The target is an Rrf2 family transcriptional regulator from a Gemmatimonadota bacterium; the sequence shown may be one domain of it. The binder is an antibody Fv, and residues are numbered sequentially along each chain.

Target: MILSRACNYGLQAVLHLARHDGRPLLCKEISQALNIPQHFLAKILQDLSRRSLLQSFKGRGGGFKLARSADKIKLLDVVETIEGAEFDAGCVLGLRECSDEEACPVHHQWKQIRAQILNMLSEKSVKGLLEDTASQCLLALAEVKN

Starting design, heavy and light chains: VH: EVQLVESGGGLIQPGGSLRLSCAASGFTSSIRLMSWVRQAPGKGLEWVSVIWYDGKTNYADSVKGRFTISRDNSKNTLYLQMSSLRAEDTAVYYCARRAPLTRYYWGQGTMVTVSS VL: DIQMTQSPFTLSASVGDRVTITCRASQSSEVLVNWYQQKPGKAPKLLIYADTTLQSGVPSRFSGSESGTDFTLTISSLQPEDFATYYCQQGNIPPYTFGQGTKVEIK

A model of the two together, with the target as the first chain:
Amino acid sequence: MILSRACNYGLQAVLHLARHDGRPLLCKEISQALNIPQHFLAKILQDLSRRSLLQSFKGRGGGFKLARSADKIKLLDVVETIEGAEFDAGCVLGLRECSDEEACPVHHQWKQIRAQILNMLSEKSVKGLLEDTASQCLLALAEVKN
Amino acid sequence: EVQLVESGGGLIQPGGSLRLSCAASGFTSSIRLMSWVRQAPGKGLEWVSVIWYDGKTNYADSVKGRFTISRDNSKNTLYLQMSSLRAEDTAVYYCARRAPLTRYYWGQGTMVTVSS
Amino acid sequence: DIQMTQSPFTLSASVGDRVTITCRASQSSEVLVNWYQQKPGKAPKLLIYADTTLQSGVPSRFSGSESGTDFTLTISSLQPEDFATYYCQQGNIPPYTFGQGTKVEIK
């Protein structure tokens, strides 16, 4: 998986909220719709809310919704919120201490692929992803095991 | 504690060339979206160029064909190669590095003066 | 390219005044606006990002708002340290264009 399971779930949750514009959805509703463990999703939704990508509402009719329109949310903002700013430093083979100086067999090639993925995540918005079904390939690539 | 430090500015004649450098420190990752922004004396801020994560570049129309942005990830350093310099290129040049949520870290700037 | 038209170019105000600075974008979609404060000889300092979000460590008297193509920086009660030049910037899609700036001066 190029991105973590938490990041994959976070992207799916944000896309789900974008498709259900207007009303907040409860964590339970999102969890059931996407088949994601509720307690795990709750942590992800809280992180996204703390970074002002989602807005949370308490009480009856509460839940989560996008904090701004989907065309103003970059995919990279979601990924960085969940993974942190340093998520691209790891080795694809899971080898310890993989670096430019102590490279694993595929380190430099993998580094170029990651850079292209990061570039696309920084250009693409949540709205752009919803409007282009061919762009769903990015979500499929994000599920590739590391 | 992150820091960006520009260098390489100075006085140059029209038609000349300079290379600006921006050393980044306090970051553990070397690949990031980075930009050059300039400010002519007494004028506003003007975006000059950006380099993307994969090395793709974009330029302001006023500098296309004359300026080249590049970086050396092993040194965590951004460059701006300027050629065919003109008087209107006189400015303080700032380095900027993208932070999460479309924010930017800024350097202190380096002065480029283009005059006879 | 997304153009940012900032107004006013200069603004005279007294300490305690409410100050409003506006930027108009040439389009409404895909625009995210950052607001900066700049003092002479210094690099710009970020105040507001993503239209309305206050940067950490910035006083709560600063706020941002958005309506269609209009983006606004408001200082609710101007302080002596707030006399500076302010810039909006479209930071979402290259070119990352800036407004022309607003110099806030003592009346």
């Amino acid at each position: 998986m190029i991105l973590s399971r938490a990041c994959n779930y976070g992207l799916q949750a944000v896309l789900h909220l974008a498709r259900h514009d207007g009303r907040p959805l409860l964590c339970k509703e999102i969890s059931q719709a996407l088949n994601i463990p509720q307690h795990f999703l709750a942590k992800i939704l809280q992180d996204l809310s703390r970074r002002s990508l989602l807005q949370s509402f308490k009480g009856r009719g509460g839940g989560f919704k996008l904090a701004r329109s989907a065309d103003k949310i970059k995919l990279l903002d979601v990924v960085e919120t969940i993974e942190g700013a340093e998520f691209d430093a790891g080795c694809v083979l899971g080898l310890r201490e993989c670096s430019d100086e102590e490279a694993c067999p595929v380190h430099h090639q993998w580094k170029q692929i990651r850079a292209q993925i990061l570039n696309m995540l920084s250009e693409k918005s949540v709205k752009g992803l919803l409007e282009d079904t061919a762009s769903q390939c990015l979500l499929a690539l994000a599920e590739v095991k590391n | 504690e992150v820091q960006l430090v520009e260098s390489g500015g100075g006085l140059i004649q029209p038609g000349g060339s300079l290379r600006l450098s921006c050393a980044a420190s306090g970051f553990t990752s070397s690949i990031r979206l980075m930009s050059w922004v300039r400010q002519a004396p007494g004028k506003g801020l003007e975006w000059v160029s950006v380099i993307w994560y994969d090395g793709k570049t974009n330029y302001a129309d006023s500098v296309k064909g004359r300026f080249t942005i590049s970086r050396d990830n092993s040194k965590n350093t951004l460059y701006l190669q300027m050629s065919s310099l003109r008087a209107e290129d006189t400015a303080v040049y700032y380095c900027a590095r993208r932070a999460p949520l479309t924010r930017y870290y800024w350097g202190q700037g380096t002065m480029v003066t283009v005059s006879s | 390219d997304i153009q940012m038209t900032q107004s006013p170019f200069t603004l005279s105000a007294s300490v305690g005044d409410r100050v409003t600075i506006t930027c108009r974008a040439s389009q409404s979609s895909e625009v995210l606006v950052n607001w900066y404060q700049q003092k002479p000889g210094k690099a710009p300092k970020l105040l507001i990002y993503a239209d309305t979000t206050l940067q950490s460590g910035v006083p709560s008297r600063f706020s941002g708002s958005e309506s269609g193509t209009d983006f606004t920086l408001t200082i609710s009660s101007l302080q002596p340290e707030d006399f500076a030049t302010y810039y909006c910037q479209q930071g979402n899609i290259p070119p990352y264009t800036f407004g022309q700036g607003t110099k806030v001066e003592i009346k």

The starting design sits across a largely helical face of the target. In the first heavy-chain loop, T28 hydrogen-bonds to target E86, and R32 forms a salt bridge with D88 and a hydrogen bond to the backbone of A85. In the second, W52 and Y53 lie against the helix around L118, N119 and E123, and K56 pairs with E123. In the third, R98 forms salt bridges with D77 and E80, while L101 packs on R51, L53 and D77. The light chain covers the neighbouring D71 and K72: the backbone of E30 hydrogen-bonds to D71, L32 packs on K72, and D51 forms a salt bridge with K72.

The structures and binding effects given here are plausible, but all are computed and none is measured. Each trial is compared with the best sequence so far, called the parent sequence.

The first trial combines heavy-chain I31F and R32K with light-chain A50D. In the parent sequence I31 packs on target K111, R32 holds D88 and the backbone of A85, and A50, in the second light-chain loop, only grazes R68. The binder is altered by all three mutations at once, and its predicted grip on the target is thereby much loosened. The parent sequence stands. No reliable placement is predicted for the new side chains, so the loss cannot be assigned; lysine keeps arginine's positive charge but can form fewer hydrogen bonds, which may contribute.

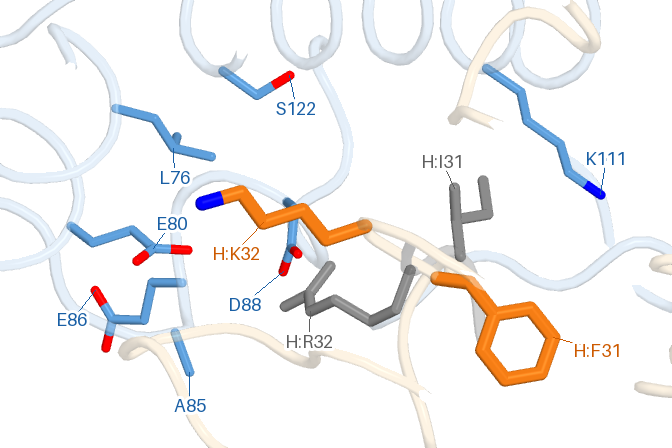
Heavy-chain I31F and R32K, with the old side chains in gray, the new ones in orange and target residues, including A85, D88 and K111, in blue. Here and below, any dashes link polar atoms that lie close in one sampled model; the discussion ignores those that don't recur across predictions.

The second trial makes one mutation, light-chain T53I. T53, in the second loop, makes only marginal contact with target S52 and R68. With T53I, binding is predicted to come out stronger than for the parent sequence, and the mutation is carried forward. I53 now packs on S52, and heavy-chain R32 gains a salt bridge with E80. The larger, more hydrophobic side chain probably makes fuller contact here.

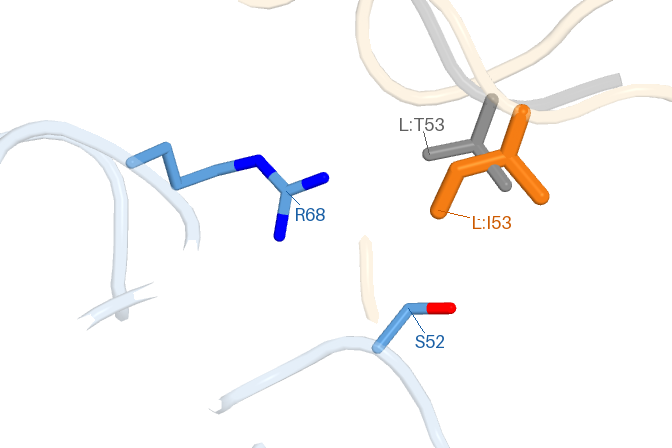
Light-chain T53I beside target S52 and R68.

The third trial turns to light-chain D51, whose salt bridge with target K72 is described above. Here D51N is examined on its own. Binding to the target is, by prediction, greatly diminished by it, and D51 is retained. N51 has no dependable modelled position. Asparagine is close to aspartate in size but carries no charge, so the likeliest cause is the loss of the negative partner for K72.

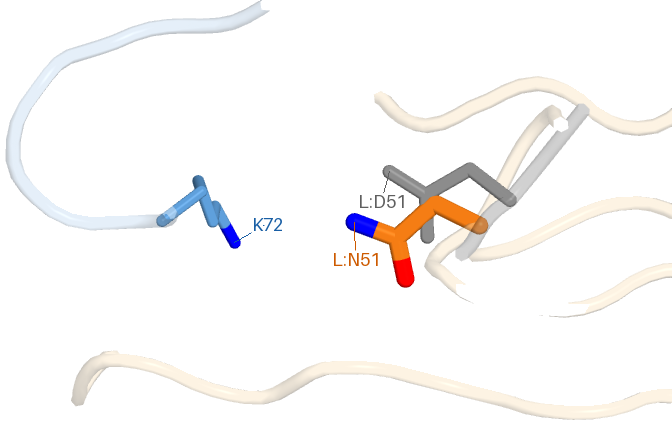
Light-chain D51N facing target K72.

The fourth trial joins three heavy-chain mutations: T28S, R32M and R98G. T28 lightly touches target A85 and A89, R32 forms salt bridges with E80 and D88, and R98 forms one with D77. The complex formed by the target and the binder bearing these mutations is predicted to be much looser than with the parent sequence, which is kept. The new contacts cannot be read with confidence. Two positive charges facing acidic residues are removed together, a plausible reason for the loss, though the share of each mutation is unknown.

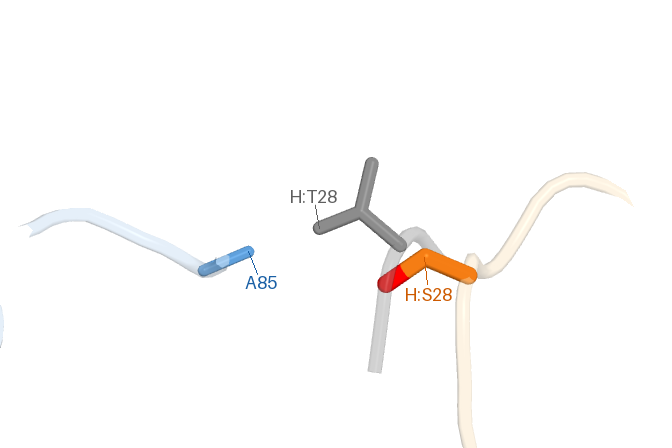
Heavy-chain T28S near target A85, with the variant laid onto the earlier design's pose.

The fifth trial combines heavy-chain D54E and L101F with light-chain A50G. D54 hydrogen-bonds to target N119 and packs on it; L101 packs on L53 and D77 and hydrogen-bonds to D77 through its backbone; A50 grazes R68. It would seem that the three mutations leave the computed affinity for the target lower, and none is adopted. E54 packs on A115 and N119 without the hydrogen bond. F101 adds packing on R51 but loses the backbone bond to D77, and G50 still grazes R68. Elsewhere, heavy-chain R32 loses its salt bridge with E80, and heavy-chain R103 comes near R51, a pair of like charges. These lost polar contacts may outweigh the added packing.

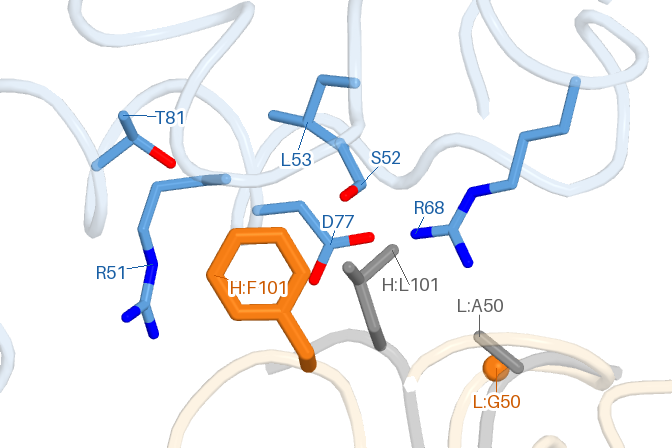
Heavy-chain L101F and light-chain A50G, with target R51, L53, R68 and D77 among the residues drawn.

The sixth trial brings together heavy-chain W52Y and P100V with light-chain T52N. W52 packs on target N119 and E123, P100 packs on E80, and T52 barely reaches R68. The effect of the three mutations on predicted binding, judged against the parent sequence, is an improvement, and all three are carried forward. Y52 touches N119 only lightly, V100 packs on D77, and N52 still barely reaches R68, while the backbone of light-chain A50 gains a hydrogen bond to R68. That bond may help, but the contacts do not show which mutation matters.

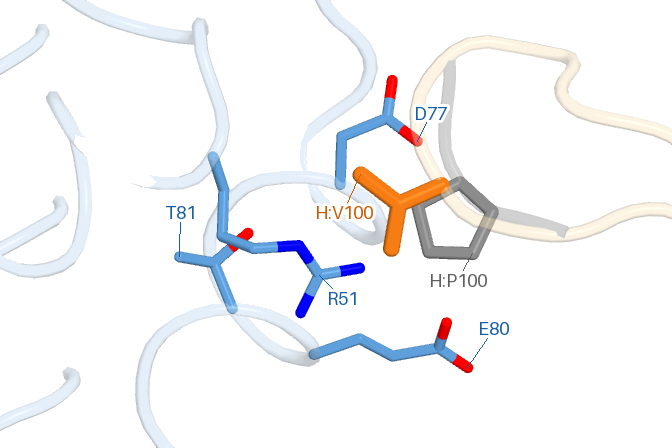
Heavy-chain P100V near target R51, D77, E80 and T81.

The seventh trial pairs heavy-chain I31L with light-chain L32R. In the current parent sequence I31 packs on target A115 and L118, and L32 packs on K72. The binder is altered by both mutations, and its predicted grip on the target is thereby much loosened; neither is kept. L31 has no steady contact. R32 of the light chain packs on K72, hydrogen-bonds to its backbone and forms a salt bridge with D77, while heavy-chain R98 loses its own salt bridge with D77. A positive side chain set against K72 is a likely source of repulsion.

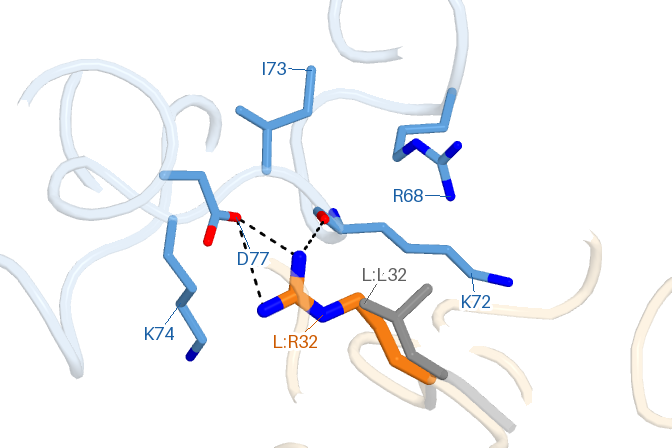
Light-chain L32R among target residues including K72 and D77.

The eighth trial combines heavy-chain Y53P with light-chain S29T and L32R. Y53 packs on target L76, L118, N119 and S122; light-chain S29 hydrogen-bonds to D71; L32 packs on K72. With these mutations, binding is predicted to come out weaker than for the parent sequence, which remains in place. P53 keeps only L118 and N119, T29 scarcely meets D71, and light-chain R32 again contacts both K72 and D77. The like charges at K72 may again contribute, though three mutations are mixed here.

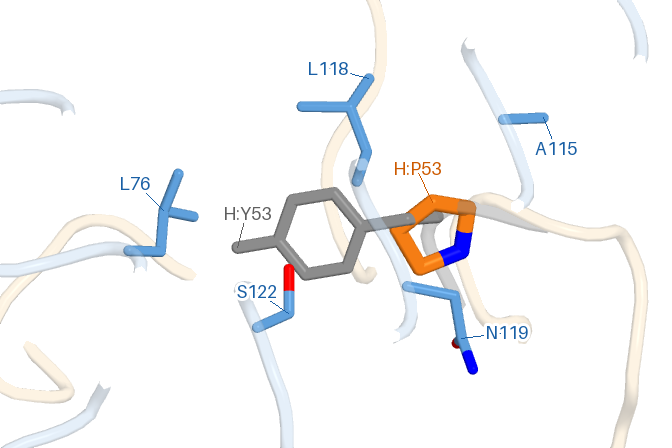
Heavy-chain Y53P over target L76, A115, L118, N119 and S122.

The ninth trial repeats heavy-chain Y53P and light-chain S29T but leaves light-chain L32 unchanged. The old contacts are those just described. Here the pair is examined, and binding to the target is predicted to be essentially unaffected by it; the parent sequence does not change. P53 packs on L118 alone, and T29 hardly touches D71. In the heavy chain, S30 and the backbone of I31 gain hydrogen bonds to D88, while S29 loses one. The new bonds possibly offset the lost packing. Set beside the previous trial, this result assigns the predicted loss there to L32R.

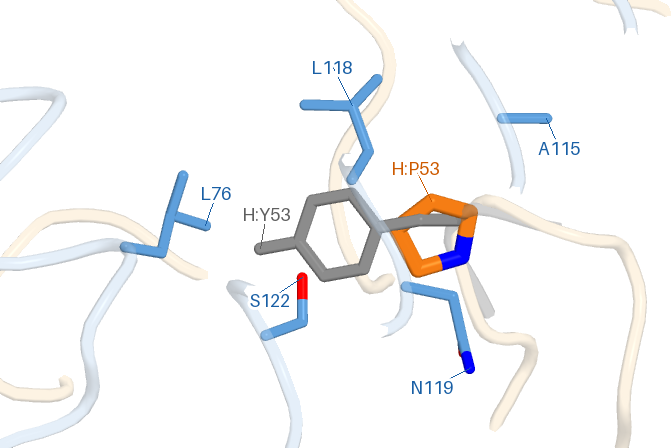
Heavy-chain Y53P with light-chain L32 unchanged, near target L76, L118, N119 and S122.

The tenth trial joins heavy-chain V100G with light-chain V31R. V100 packs on target D77, and V31 hydrogen-bonds to K72 through its backbone. The complex formed by the target and the binder bearing both mutations is predicted to be much looser than with the parent sequence, so both are dropped. Neither new residue can be placed with confidence. Glycine has no side chain to pack, and arginine adds positive charge near K72; either could be harmful, and the trial does not separate them.

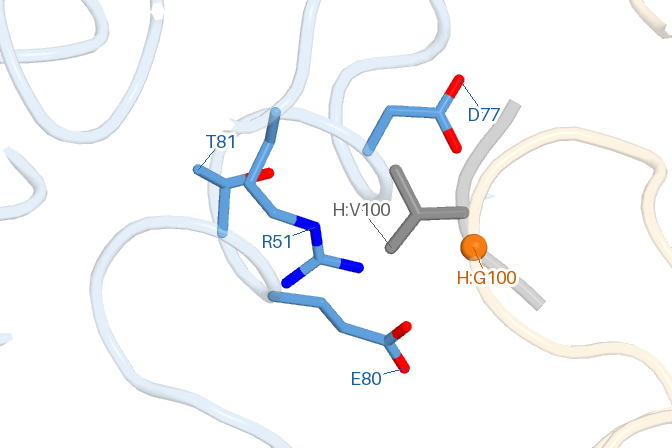
Heavy-chain V100G near target D77 and E80, with the variant laid onto the earlier design's pose.

The eleventh trial tests heavy-chain I31L alone. I31 packs on target A115 and L118. It would seem that I31L leaves the predicted affinity for the target about where it was, and I31 stays. L31 makes no steady contact, and the hydrogen bonds from heavy-chain S29 to D88 and from D54 to N119 disappear, while D54 now packs on A115 and Q116. This added packing may compensate. The result also points to light-chain L32R as the main cause of the large predicted loss when the two were paired.

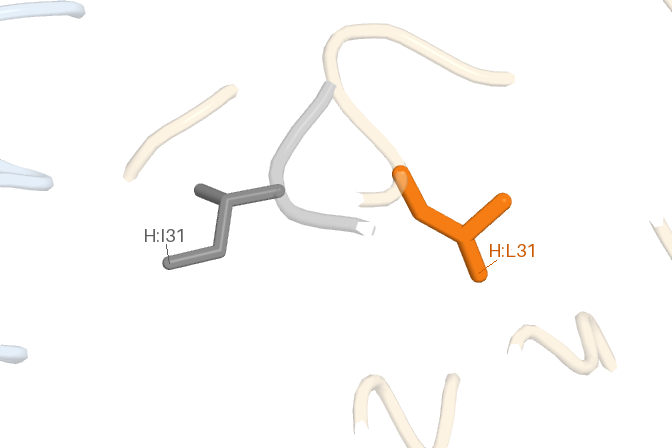
Heavy-chain I31L, with the old binder laid onto the new pose and no target residue close enough to be drawn.

The twelfth trial pairs heavy-chain Y53P with A99G. Y53 packs on target L76, L118, N119 and S122, whereas A99, in the third loop, has no steady contact. The effect of the two mutations on predicted binding, judged against the parent sequence, is an improvement, and both are carried forward. P53 packs on L118 and N119, G99 just touches D77, and heavy-chain I31 no longer packs on A115. The contacts do not explain the gain, since more packing is lost than won, and A99G is not tested alone.

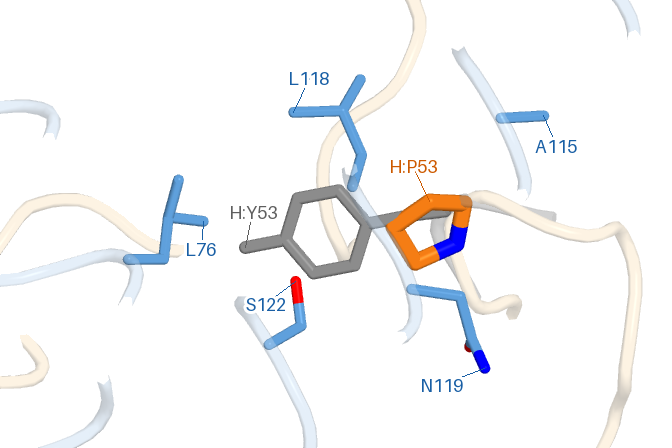
Heavy-chain Y53P, made together with A99G, near target L118 and N119.

The thirteenth trial combines light-chain E30R and I53N. E30 packs on target D71 and hydrogen-bonds to it through its backbone; I53 packs on S52. The binder is altered by both mutations, and its predicted grip on the target is thereby much loosened, so the parent sequence is retained. R30 keeps both contacts with D71, N53 hydrogen-bonds to S52 instead of packing on it, and heavy-chain L101 no longer packs on D77. Arginine should suit D71 by charge, so the visible contacts do not account for so large a loss.

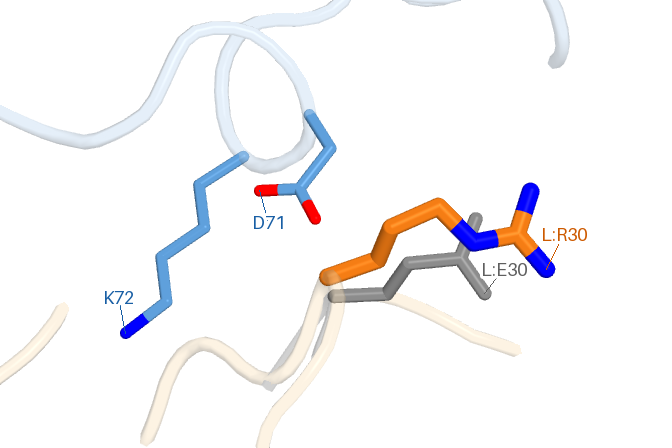
Light-chain E30R beside target D71 and K72.

The fourteenth trial makes heavy-chain T28R alone. T28 packs on target E86. With T28R, binding is predicted to come out about equal to the parent sequence, and T28 is kept. R28 forms a salt bridge with E97, and heavy-chain V100 also packs on R51. The new charge pair perhaps only replaces what the contact with E86 supplied.

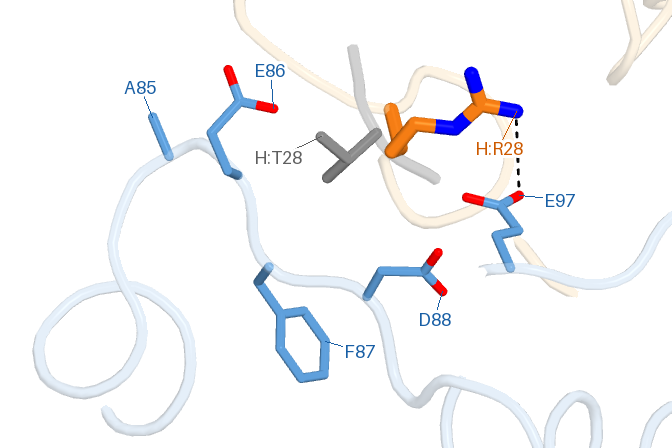
Heavy-chain T28R, with target E86 and E97 among the residues drawn.

The fifteenth trial pairs heavy-chain T28S with light-chain E30V. T28 packs on target E86, and E30 contacts D71 through packing and a backbone hydrogen bond. Here both mutations are examined together, and binding to the target is predicted to be greatly diminished by them; neither is accepted. S28 still packs on E86, but V30 only packs on D71, without the hydrogen bond, and heavy-chain D72 comes near D100, a pair of like charges. The lost bond and this repulsion may both contribute.

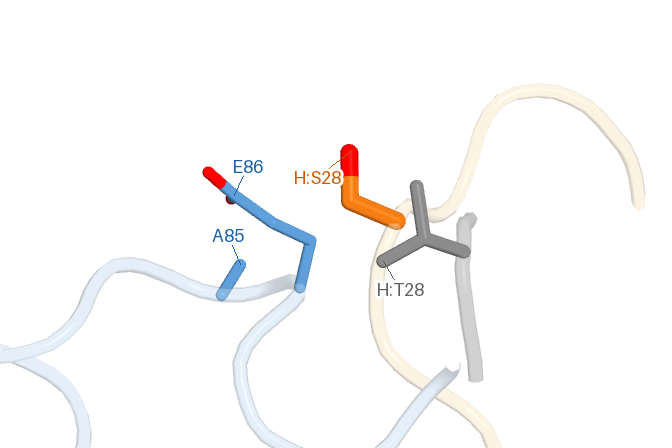
Heavy-chain T28S near target A85 and E86.

The best sequence overall is therefore the one from the twelfth trial. It carries heavy-chain W52Y, Y53P, A99G and P100V with light-chain T52N and T53I, and is predicted to bind far better than the starting design.

Final design, heavy and light chains: VH: EVQLVESGGGLIQPGGSLRLSCAASGFTSSIRLMSWVRQAPGKGLEWVSVIYPDGKTNYADSVKGRFTISRDNSKNTLYLQMSSLRAEDTAVYYCARRGVLTRYYWGQGTMVTVSS VL: DIQMTQSPFTLSASVGDRVTITCRASQSSEVLVNWYQQKPGKAPKLLIYADNILQSGVPSRFSGSESGTDFTLTISSLQPEDFATYYCQQGNIPPYTFGQGTKVEIK

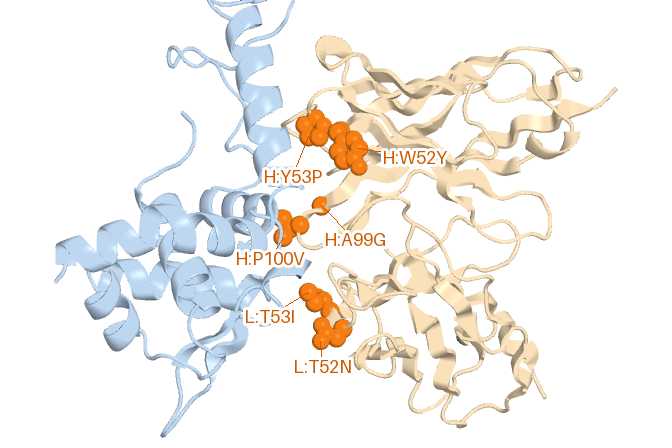
The whole final complex, with the target in pale blue, the binder in pale orange and the side chains that differ from the start as orange spheres.

The predictions favor a binder that matches charge across this face. Around K72 the light chain needs an acid at position 51, where even asparagine is costly, and an uncharged, hydrophobic residue at 32, where arginine is harmful. E30 is best left alone, since both replacements accompany large losses, though never in isolation. Position 53 favors isoleucine over threonine; asparagine there is tested only alongside E30R.

On the heavy chain, R32 and R98 face the acidic residues D77, E80 and D88. Keeping both arginines is the cautious choice, although their replacements are tested only in combination. Valine at 100 belongs to an improved set and glycine to a failed one, which suggests that a side chain is useful there. L101 and D54 also merit keeping, on similarly mixed evidence. Other positions are more forgiving: 28 accepts arginine, 31 accepts leucine, and 53 accepts proline despite the lost packing. What to avoid, above all, is positive charge beside K72 or the loss of the acid that pairs with it.